# Nanobody mutations against a polymerase beta nucleotidyltransferase domain

An arginine stands out on the target's helical face, where the starting nanobody's CDR2 and CDR3 loops converge on it. The target is a polymerase beta nucleotidyltransferase domain-containing protein from Desulfuromonadia.

Target sequence: MPENSAQIDTIAAFLRRQATVRFAYLFGSRARGDAGRLSDIDIAVFLDPGLDLFTCRLQLMEQLAVTLHSDRFDLVVLNDAPTTLRYEVIRDGRVLKEDKPLRVDFETGVLRGYLDTAPLRKTQQAYLRQQLAGERNHG

Starting nanobody: QLQLVESGGGLVQAGGSMRLSCAASGSIIGYAMGWHRQAPGKQRELVAAILNETTLYDDSVKGRFTISRDNTKNTVYLQMNSLKVEDTAVYYCARILPRYGDGEDYWGQGTQVTVSS

Computed backbone of the complex, before any changes:
Amino acid sequence: MPENSAQIDTIAAFLRRQATVRFAYLFGSRARGDAGRLSDIDIAVFLDPGLDLFTCRLQLMEQLAVTLHSDRFDLVVLNDAPTTLRYEVIRDGRVLKEDKPLRVDFETGVLRGYLDTAPLRKTQQAYLRQQLAGERNHG
Amino acid sequence: QLQLVESGGGLVQAGGSMRLSCAASGSIIGYAMGWHRQAPGKQRELVAAILNETTLYDDSVKGRFTISRDNTKNTVYLQMNSLKVEDTAVYYCARILPRYGDGEDYWGQGTQVTVSS
Repeated sequence: MPENSAQIDTIAAFLRRQATVRFAYLFGSRARGDAGRLSDIDIAVFLDPGLDLFTCRLQLMEQLAVTLHSDRFDLVVLNDAPTTLRYEVIRDGRVLKEDKPLRVDFETGVLRGYLDTAPLRKTQQAYLRQQLAGERNHG
Repeated sequence: QLQLVESGGGLVQAGGSMRLSCAASGSIIGYAMGWHRQAPGKQRELVAAILNETTLYDDSVKGRFTISRDNTKNTVYLQMNSLKVEDTAVYYCARILPRYGDGEDYWGQGTQVTVSS
């Protein structure tokens, strides 16, 4: 059996036991299926409202590292994540813990927010390209 | 270079139905796809969007329009029911910004939808 599948199952079981976690995703290269076995595991969680997000994240990371006997993972909290990160998670993610009504509301809001900010992101990207082109001309 | 080609527009009586199609020259899996419309003298507005199984609708079309996709055909659809004269517009298909930051959405040429009373 692939070790990656067993690790993901272990992570999902751990997250399902955590009352503070409403829903969660595996995301990044492992979710897309284009990662090697040695790639870090990217986990995104949505926590209960009103929690101290920073403290909860650290506690979850500590407990998960013990459970996996490994620190080769990243855990992000969606509650205060930037729009671009939230979008990448819902685009690529595989659900590890489900809360369907809450997750549907979250994903709809993320999609709307991402689409509403697209003109601003395009302006920022054009500015960055001009800076890179200018640096090449000076170099 | 992704190409998006809309089809299915035309003239329809109010209360009627119409299905728009958007064929993509490349994969649409894992991308947000959308339908926008622009009526004469108005700004282009989002009508519907889809990312994986998540759909989003403008309030003016909710319950009447349905966005869907067929990944095996690289095609996005907009089923429009109970059409109203105010739905008259050019409808554009779009693929939203690629992950890697080549900073423009891809747009189709548009297809005219005209709803007569």

All structures and outcomes here come from comparing computed models, not from measurements. Residues are numbered sequentially along each chain, without an antibody numbering scheme. Each design mutates the parent sequence, meaning the best binder so far, and is compared with it.

## 1. L51Y

Q: Does L51Y leave the nanobody binding the target better or worse than the parent sequence?

A: Worse, by prediction. Binder L51, in CDR2, nestles against target Y87, I90, R91 and L111. With tyrosine, the nanobody cannot be placed reliably, suggesting that the larger ring fits this patch poorly.

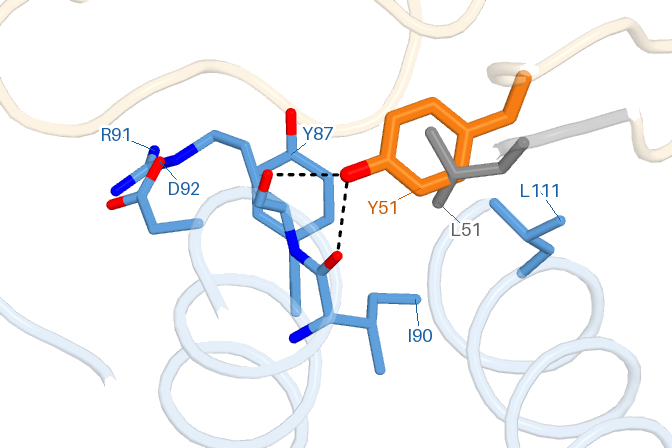
L51Y, with the old side chain gray, the new one orange, and target Y87, I90, R91, D92 and L111 blue. These views use one predicted model apiece and draw its polar contacts as dashes; the description keeps to bonds found in a majority of the models.

## 2. N52D

Q: Would N52D be preferred over the parent sequence?

A: No, the parent is predicted to bind better. Binder N52, in CDR2, hydrogen-bonds to the backbone of target I90 and R91, whereas the mutant's placement is uncertain. Aspartate has a similar shape but cannot donate hydrogen bonds to backbone carbonyls, which may explain the loss.

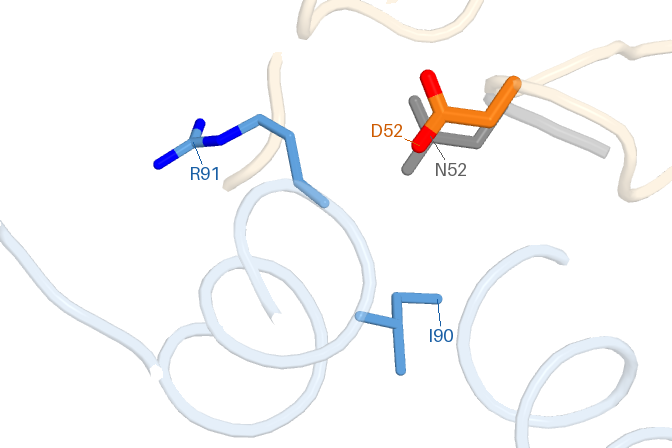
N52D laid onto the parent's pose, beside target I90 and R91.

## 3. T54K

Q: Does T54K affect binding?

A: It seems to: predicted binding weakens. Binder T54, in CDR2, rests against target E107 and hydrogen-bonds to it. Lysine could in principle pair with that glutamate, yet no dependable complex emerges. A short hydroxyl side chain may suit the spacing better than a long, charged one.

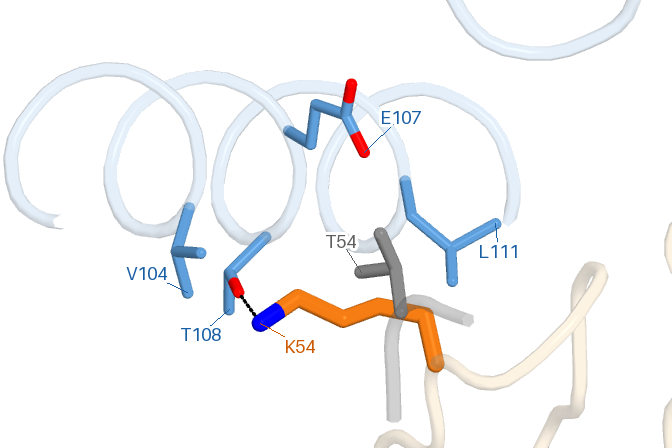
T54K near target V104, E107, T108 and L111.

## 4. L56V

Q: The budget covers only mutations that improve binding. Does L56V qualify?

A: It qualifies; predicted binding goes up. Binder L56, in CDR2, lies against target L111 and R112. Valine keeps both contacts and adds target T108, while binder T54 now reaches target L111. The shorter side chain probably lets the loop settle closer. L56V joins the parent sequence.

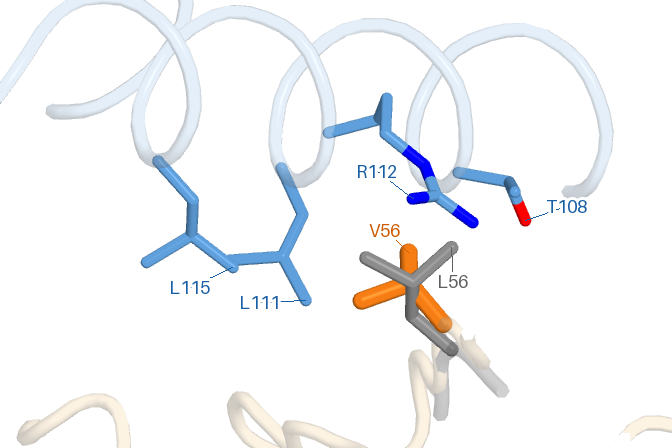
L56V with target T108, L111, R112 and L115.

## 5. L51R

Q: With L51R, does the nanobody bind better or worse than the parent sequence?

A: Far worse, in the model. Leucine's packing against target Y87, I90, R91 and L111 gives way to an uncertain arrangement. Arginine would put a long, charged side chain on a largely nonpolar patch beside target R91, a likely mismatch.

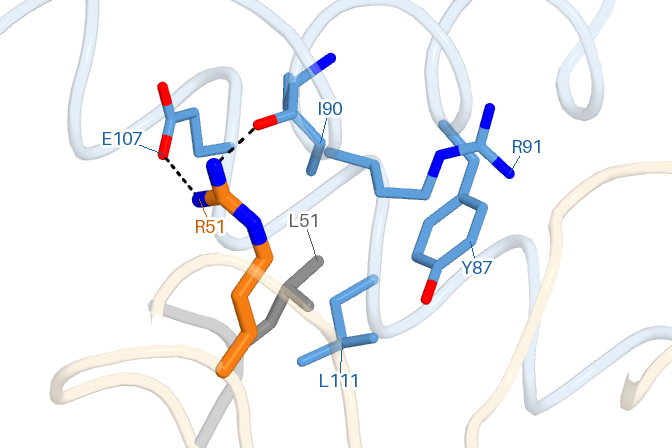
L51R among target Y87, I90, R91, E107 and L111.

## 6. A32Q

Q: Would A32Q be a better choice than the parent sequence?

A: No, the parent is expected to bind far better. Binder A32, in CDR1, only grazes target Y87 and L111. Glutamine yields no trustworthy complex, so that light contact may mark a space too tight for a longer side chain.

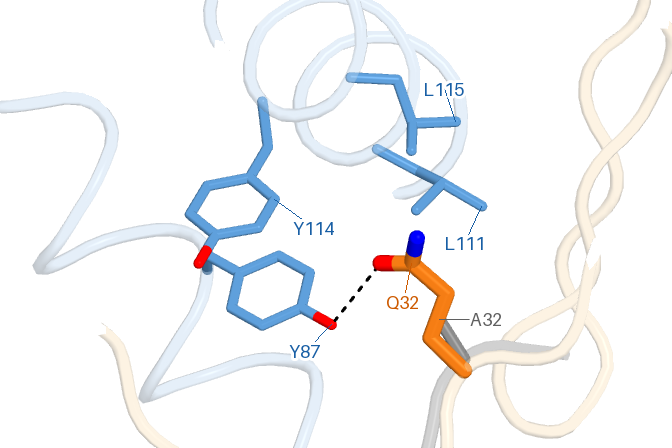
A32Q near target Y87, L111, Y114 and L115.

## 7. N52L

Q: Does N52L change how the nanobody binds?

A: Apparently so: computed binding weakens sharply. Leucine's side chain cannot reproduce asparagine's hydrogen bonds to the backbone of target I90 and R91, and the binding mode becomes unclear. As with aspartate, the missing amide is a plausible cause.

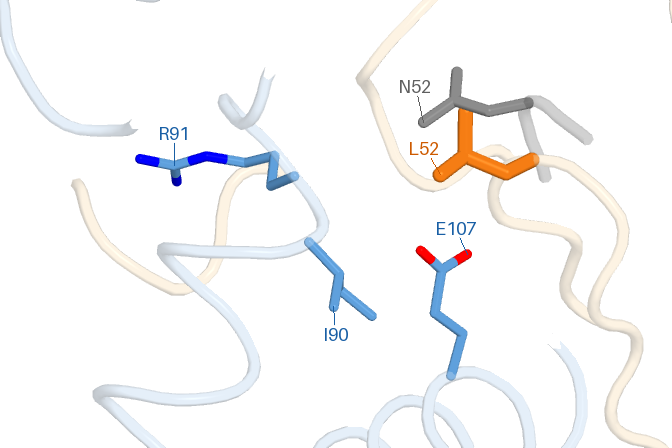
N52L beside target I90, R91 and E107.

## 8. L51Y

Q: If only improvements count, does L51Y qualify now that the parent carries L56V?

A: It doesn't; predicted binding falls steeply. The parent's leucine still meets target Y87, I90, R91 and L111, and tyrosine again leaves the complex unresolved. Shortening binder position 56 does not appear to make room for the ring.

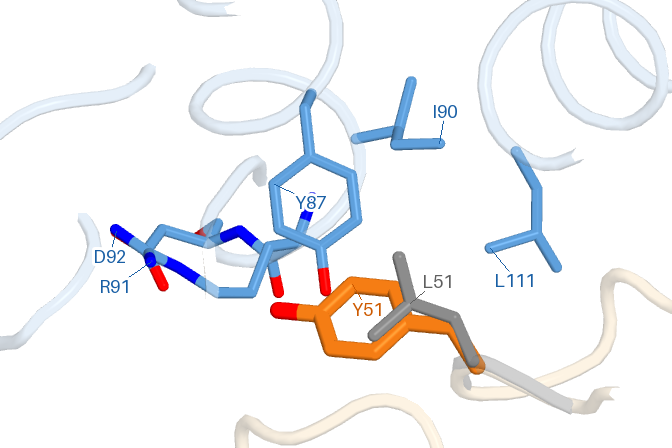
L51Y laid onto the parent's pose, with target Y87, I90, R91, D92 and L111.

## 9. L51V

Q: Compared with the parent sequence, does the L51V design engage the target better or worse?

A: Far worse, by prediction. Valine is nonpolar like leucine but may be too short to span target Y87, I90, R91 and L111, and no convincing placement results. Alongside tyrosine and arginine, it suggests that this position depends on shape as well as hydrophobicity.

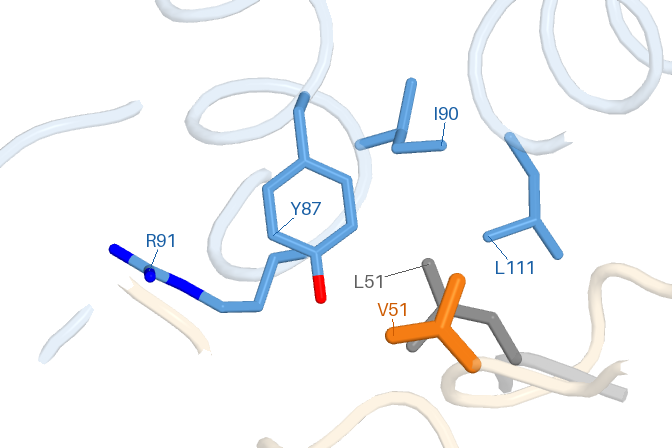
L51V with target Y87, I90, R91 and L111.

## 10. I96H

Q: Would I96H be preferred for engaging the target?

A: No; neither it nor the parent is predicted to bind better. At binder position 96, in CDR3, both side chains lean on target L115. Elsewhere, binder Y100 gains contact with target T84, while binder D105 loses its salt bridge to target K122. These changes may offset each other. The parent keeps I96.

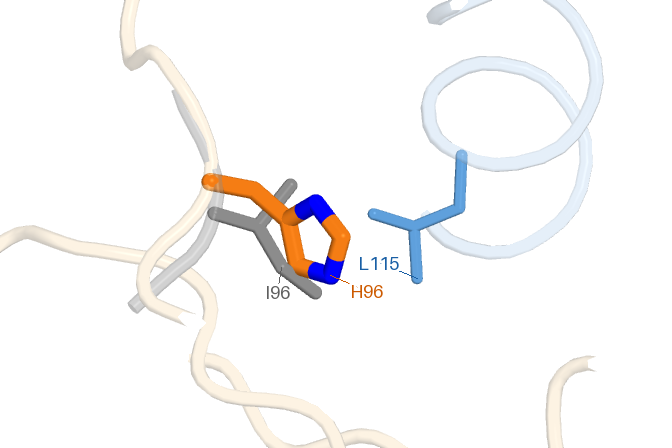
I96H beside target L115.

## 11. L97P

Q: Does L97P have an effect on binding?

A: It seems to: modelled binding improves. Binder L97, in CDR3, makes a backbone hydrogen bond to target Y114. Proline only brushes target Y87 and Y114, and binder P98 also loses its backbone bond to Y114. The contacts do not explain the gain, though proline may stiffen the loop in a useful shape. L97P is carried forward.

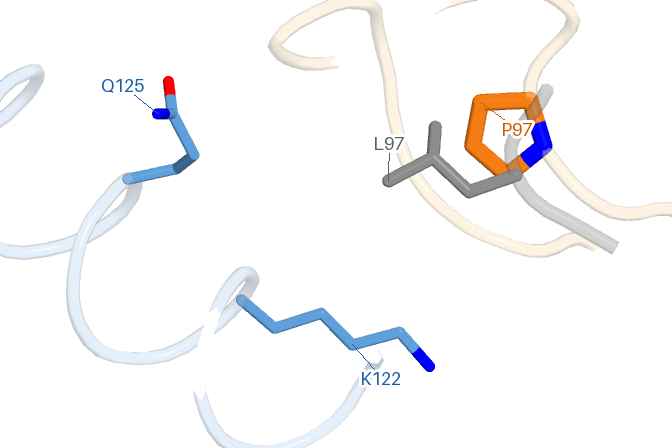
L97P with target K122 and Q125.

## 12. N52Y

Q: Does N52Y earn a place in a budget reserved for improved binders?

A: It doesn't; expected binding drops greatly. Asparagine's bonds to the backbone of target I90 and R91 give way to a poorly defined complex. Tyrosine can donate a hydrogen bond, but its bulky ring probably holds the hydroxyl too far out.

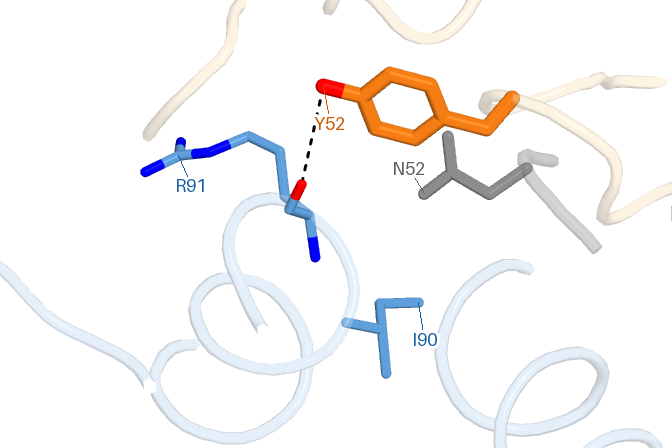
N52Y near target I90 and R91.

## 13. N52G

Q: Does the nanobody bind better or worse with N52G?

A: Far worse, as computed. Glycine has no side chain to reach the backbone of target I90 and R91, and the nanobody finds no reliable position. Bulk alone therefore seems unlikely to explain the losses here, since every replacement tried lacks asparagine's amide.

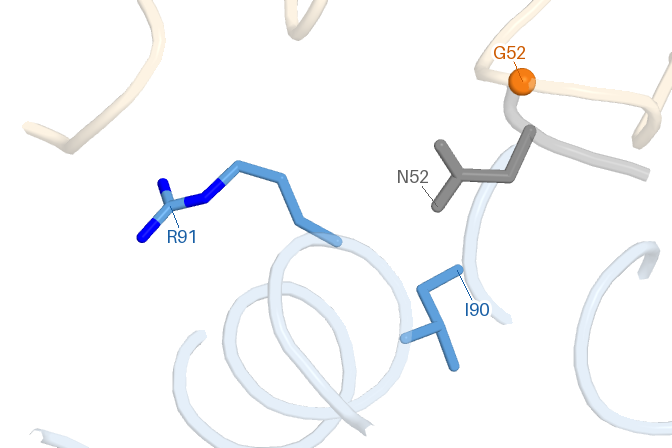
N52G beside target I90 and R91.

## 14. R99P

Q: Would R99P be chosen over the parent sequence?

A: Yes, it is predicted to bind far better. Binder R99, in CDR3, sits near the like charge of target R91 in the starting design, and in the parent it merely skims target R91 and Y114. Proline packs against target T84, Y87 and Y114.

Binder P98 also gains packing on target Y87 and trades a backbone hydrogen bond to target R91 for one to Y114, while the backbone of binder G30 now bonds to R91. Replacing a flexible, positive side chain with a compact ring plausibly seats the loop on the target's tyrosines. R99P enters the parent sequence.

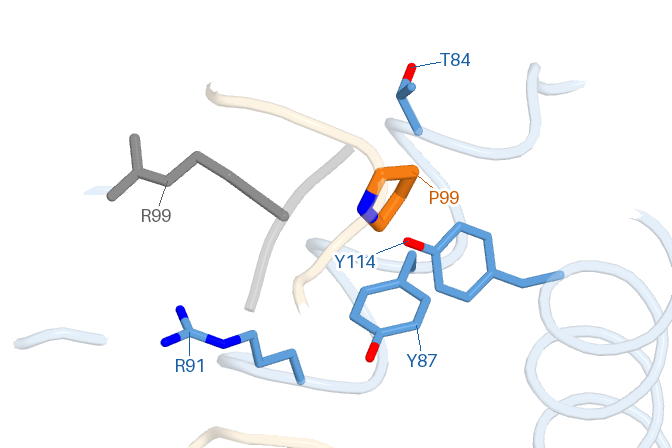
R99P among target T84, Y87, R91 and Y114.

## 15. D105G

Q: Does D105G influence binding?

A: It appears to: predicted binding weakens. Binder D105, in CDR3, forms a salt bridge with target K122, whereas glycine makes only glancing contact with target T123 and A126.

Elsewhere, binder H36 meets target L120, binder Y100 hydrogen-bonds to target R91, and binder W107 bonds to the backbone of target T123. These gains seem not to repay the lost bridge and the loss of binder P98's packing on target Y87.

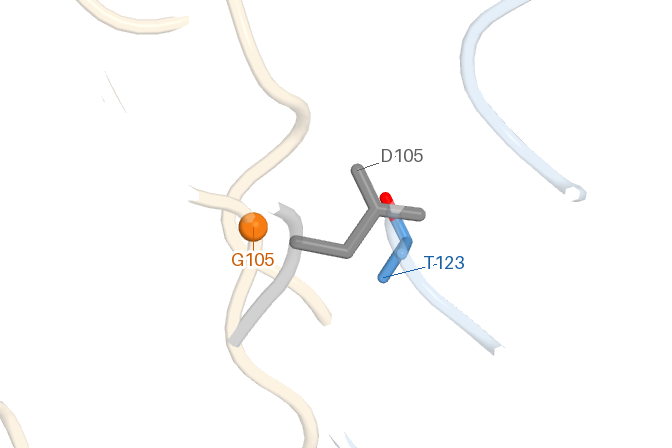
D105G near target T123, with the parent laid onto the new pose.

## 16. A32Y

Q: With funds only for stronger binders, does A32Y qualify?

A: It doesn't; modelled binding goes far down. Alanine lightly touches target Y87 and L111, and with tyrosine the complex is uncertain. As with glutamine, crowding is the likely reason.

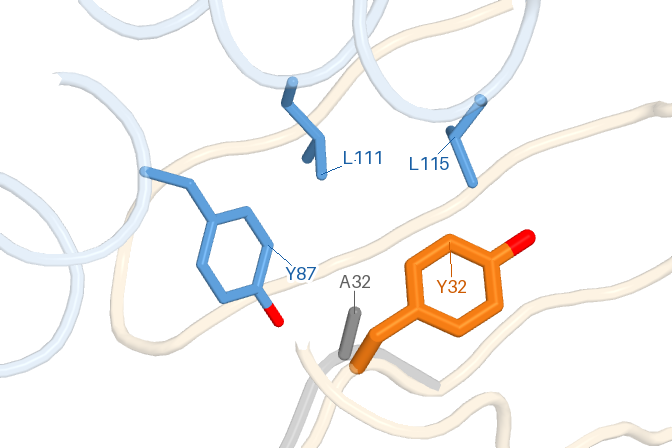
A32Y near target Y87, L111 and L115.

## What the target wants

The best design is L56V/L97P/R99P. It is predicted to bind far better than the start, with a confidently modelled interface.

Final sequence: QLQLVESGGGLVQAGGSMRLSCAASGSIIGYAMGWHRQAPGKQRELVAAILNETTVYDDSVKGRFTISRDNTKNTVYLQMNSLKVEDTAVYYCARIPPPYGDGEDYWGQGTQVTVSS

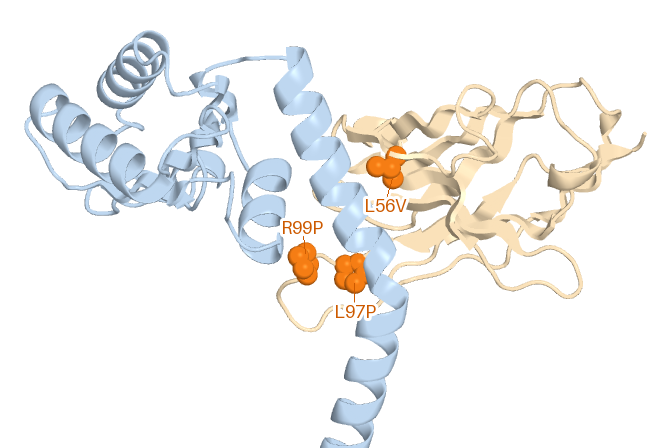
The final complex, target pale blue and binder pale orange, with the L56V/L97P/R99P side chains as orange spheres.

In CDR2, the predictions favor a close fit: leucine at binder position 51 against target Y87, I90, R91 and L111, and asparagine at 52 for the backbone of target I90 and R91. They also favor threonine at 54 for target E107, and compact valine at 56 against target T108, L111 and R112.

In CDR3, they favor prolines at binder positions 97 to 99, lying along target T84, Y87 and Y114, and an acidic side chain at 105 facing target K122. Binder position 96 accepts either isoleucine or histidine against target L115.

The predictions argue against enlarging binder A32, changing the size or charge of L51, removing the amide of N52, putting lysine at 54 or stripping the side chain from D105.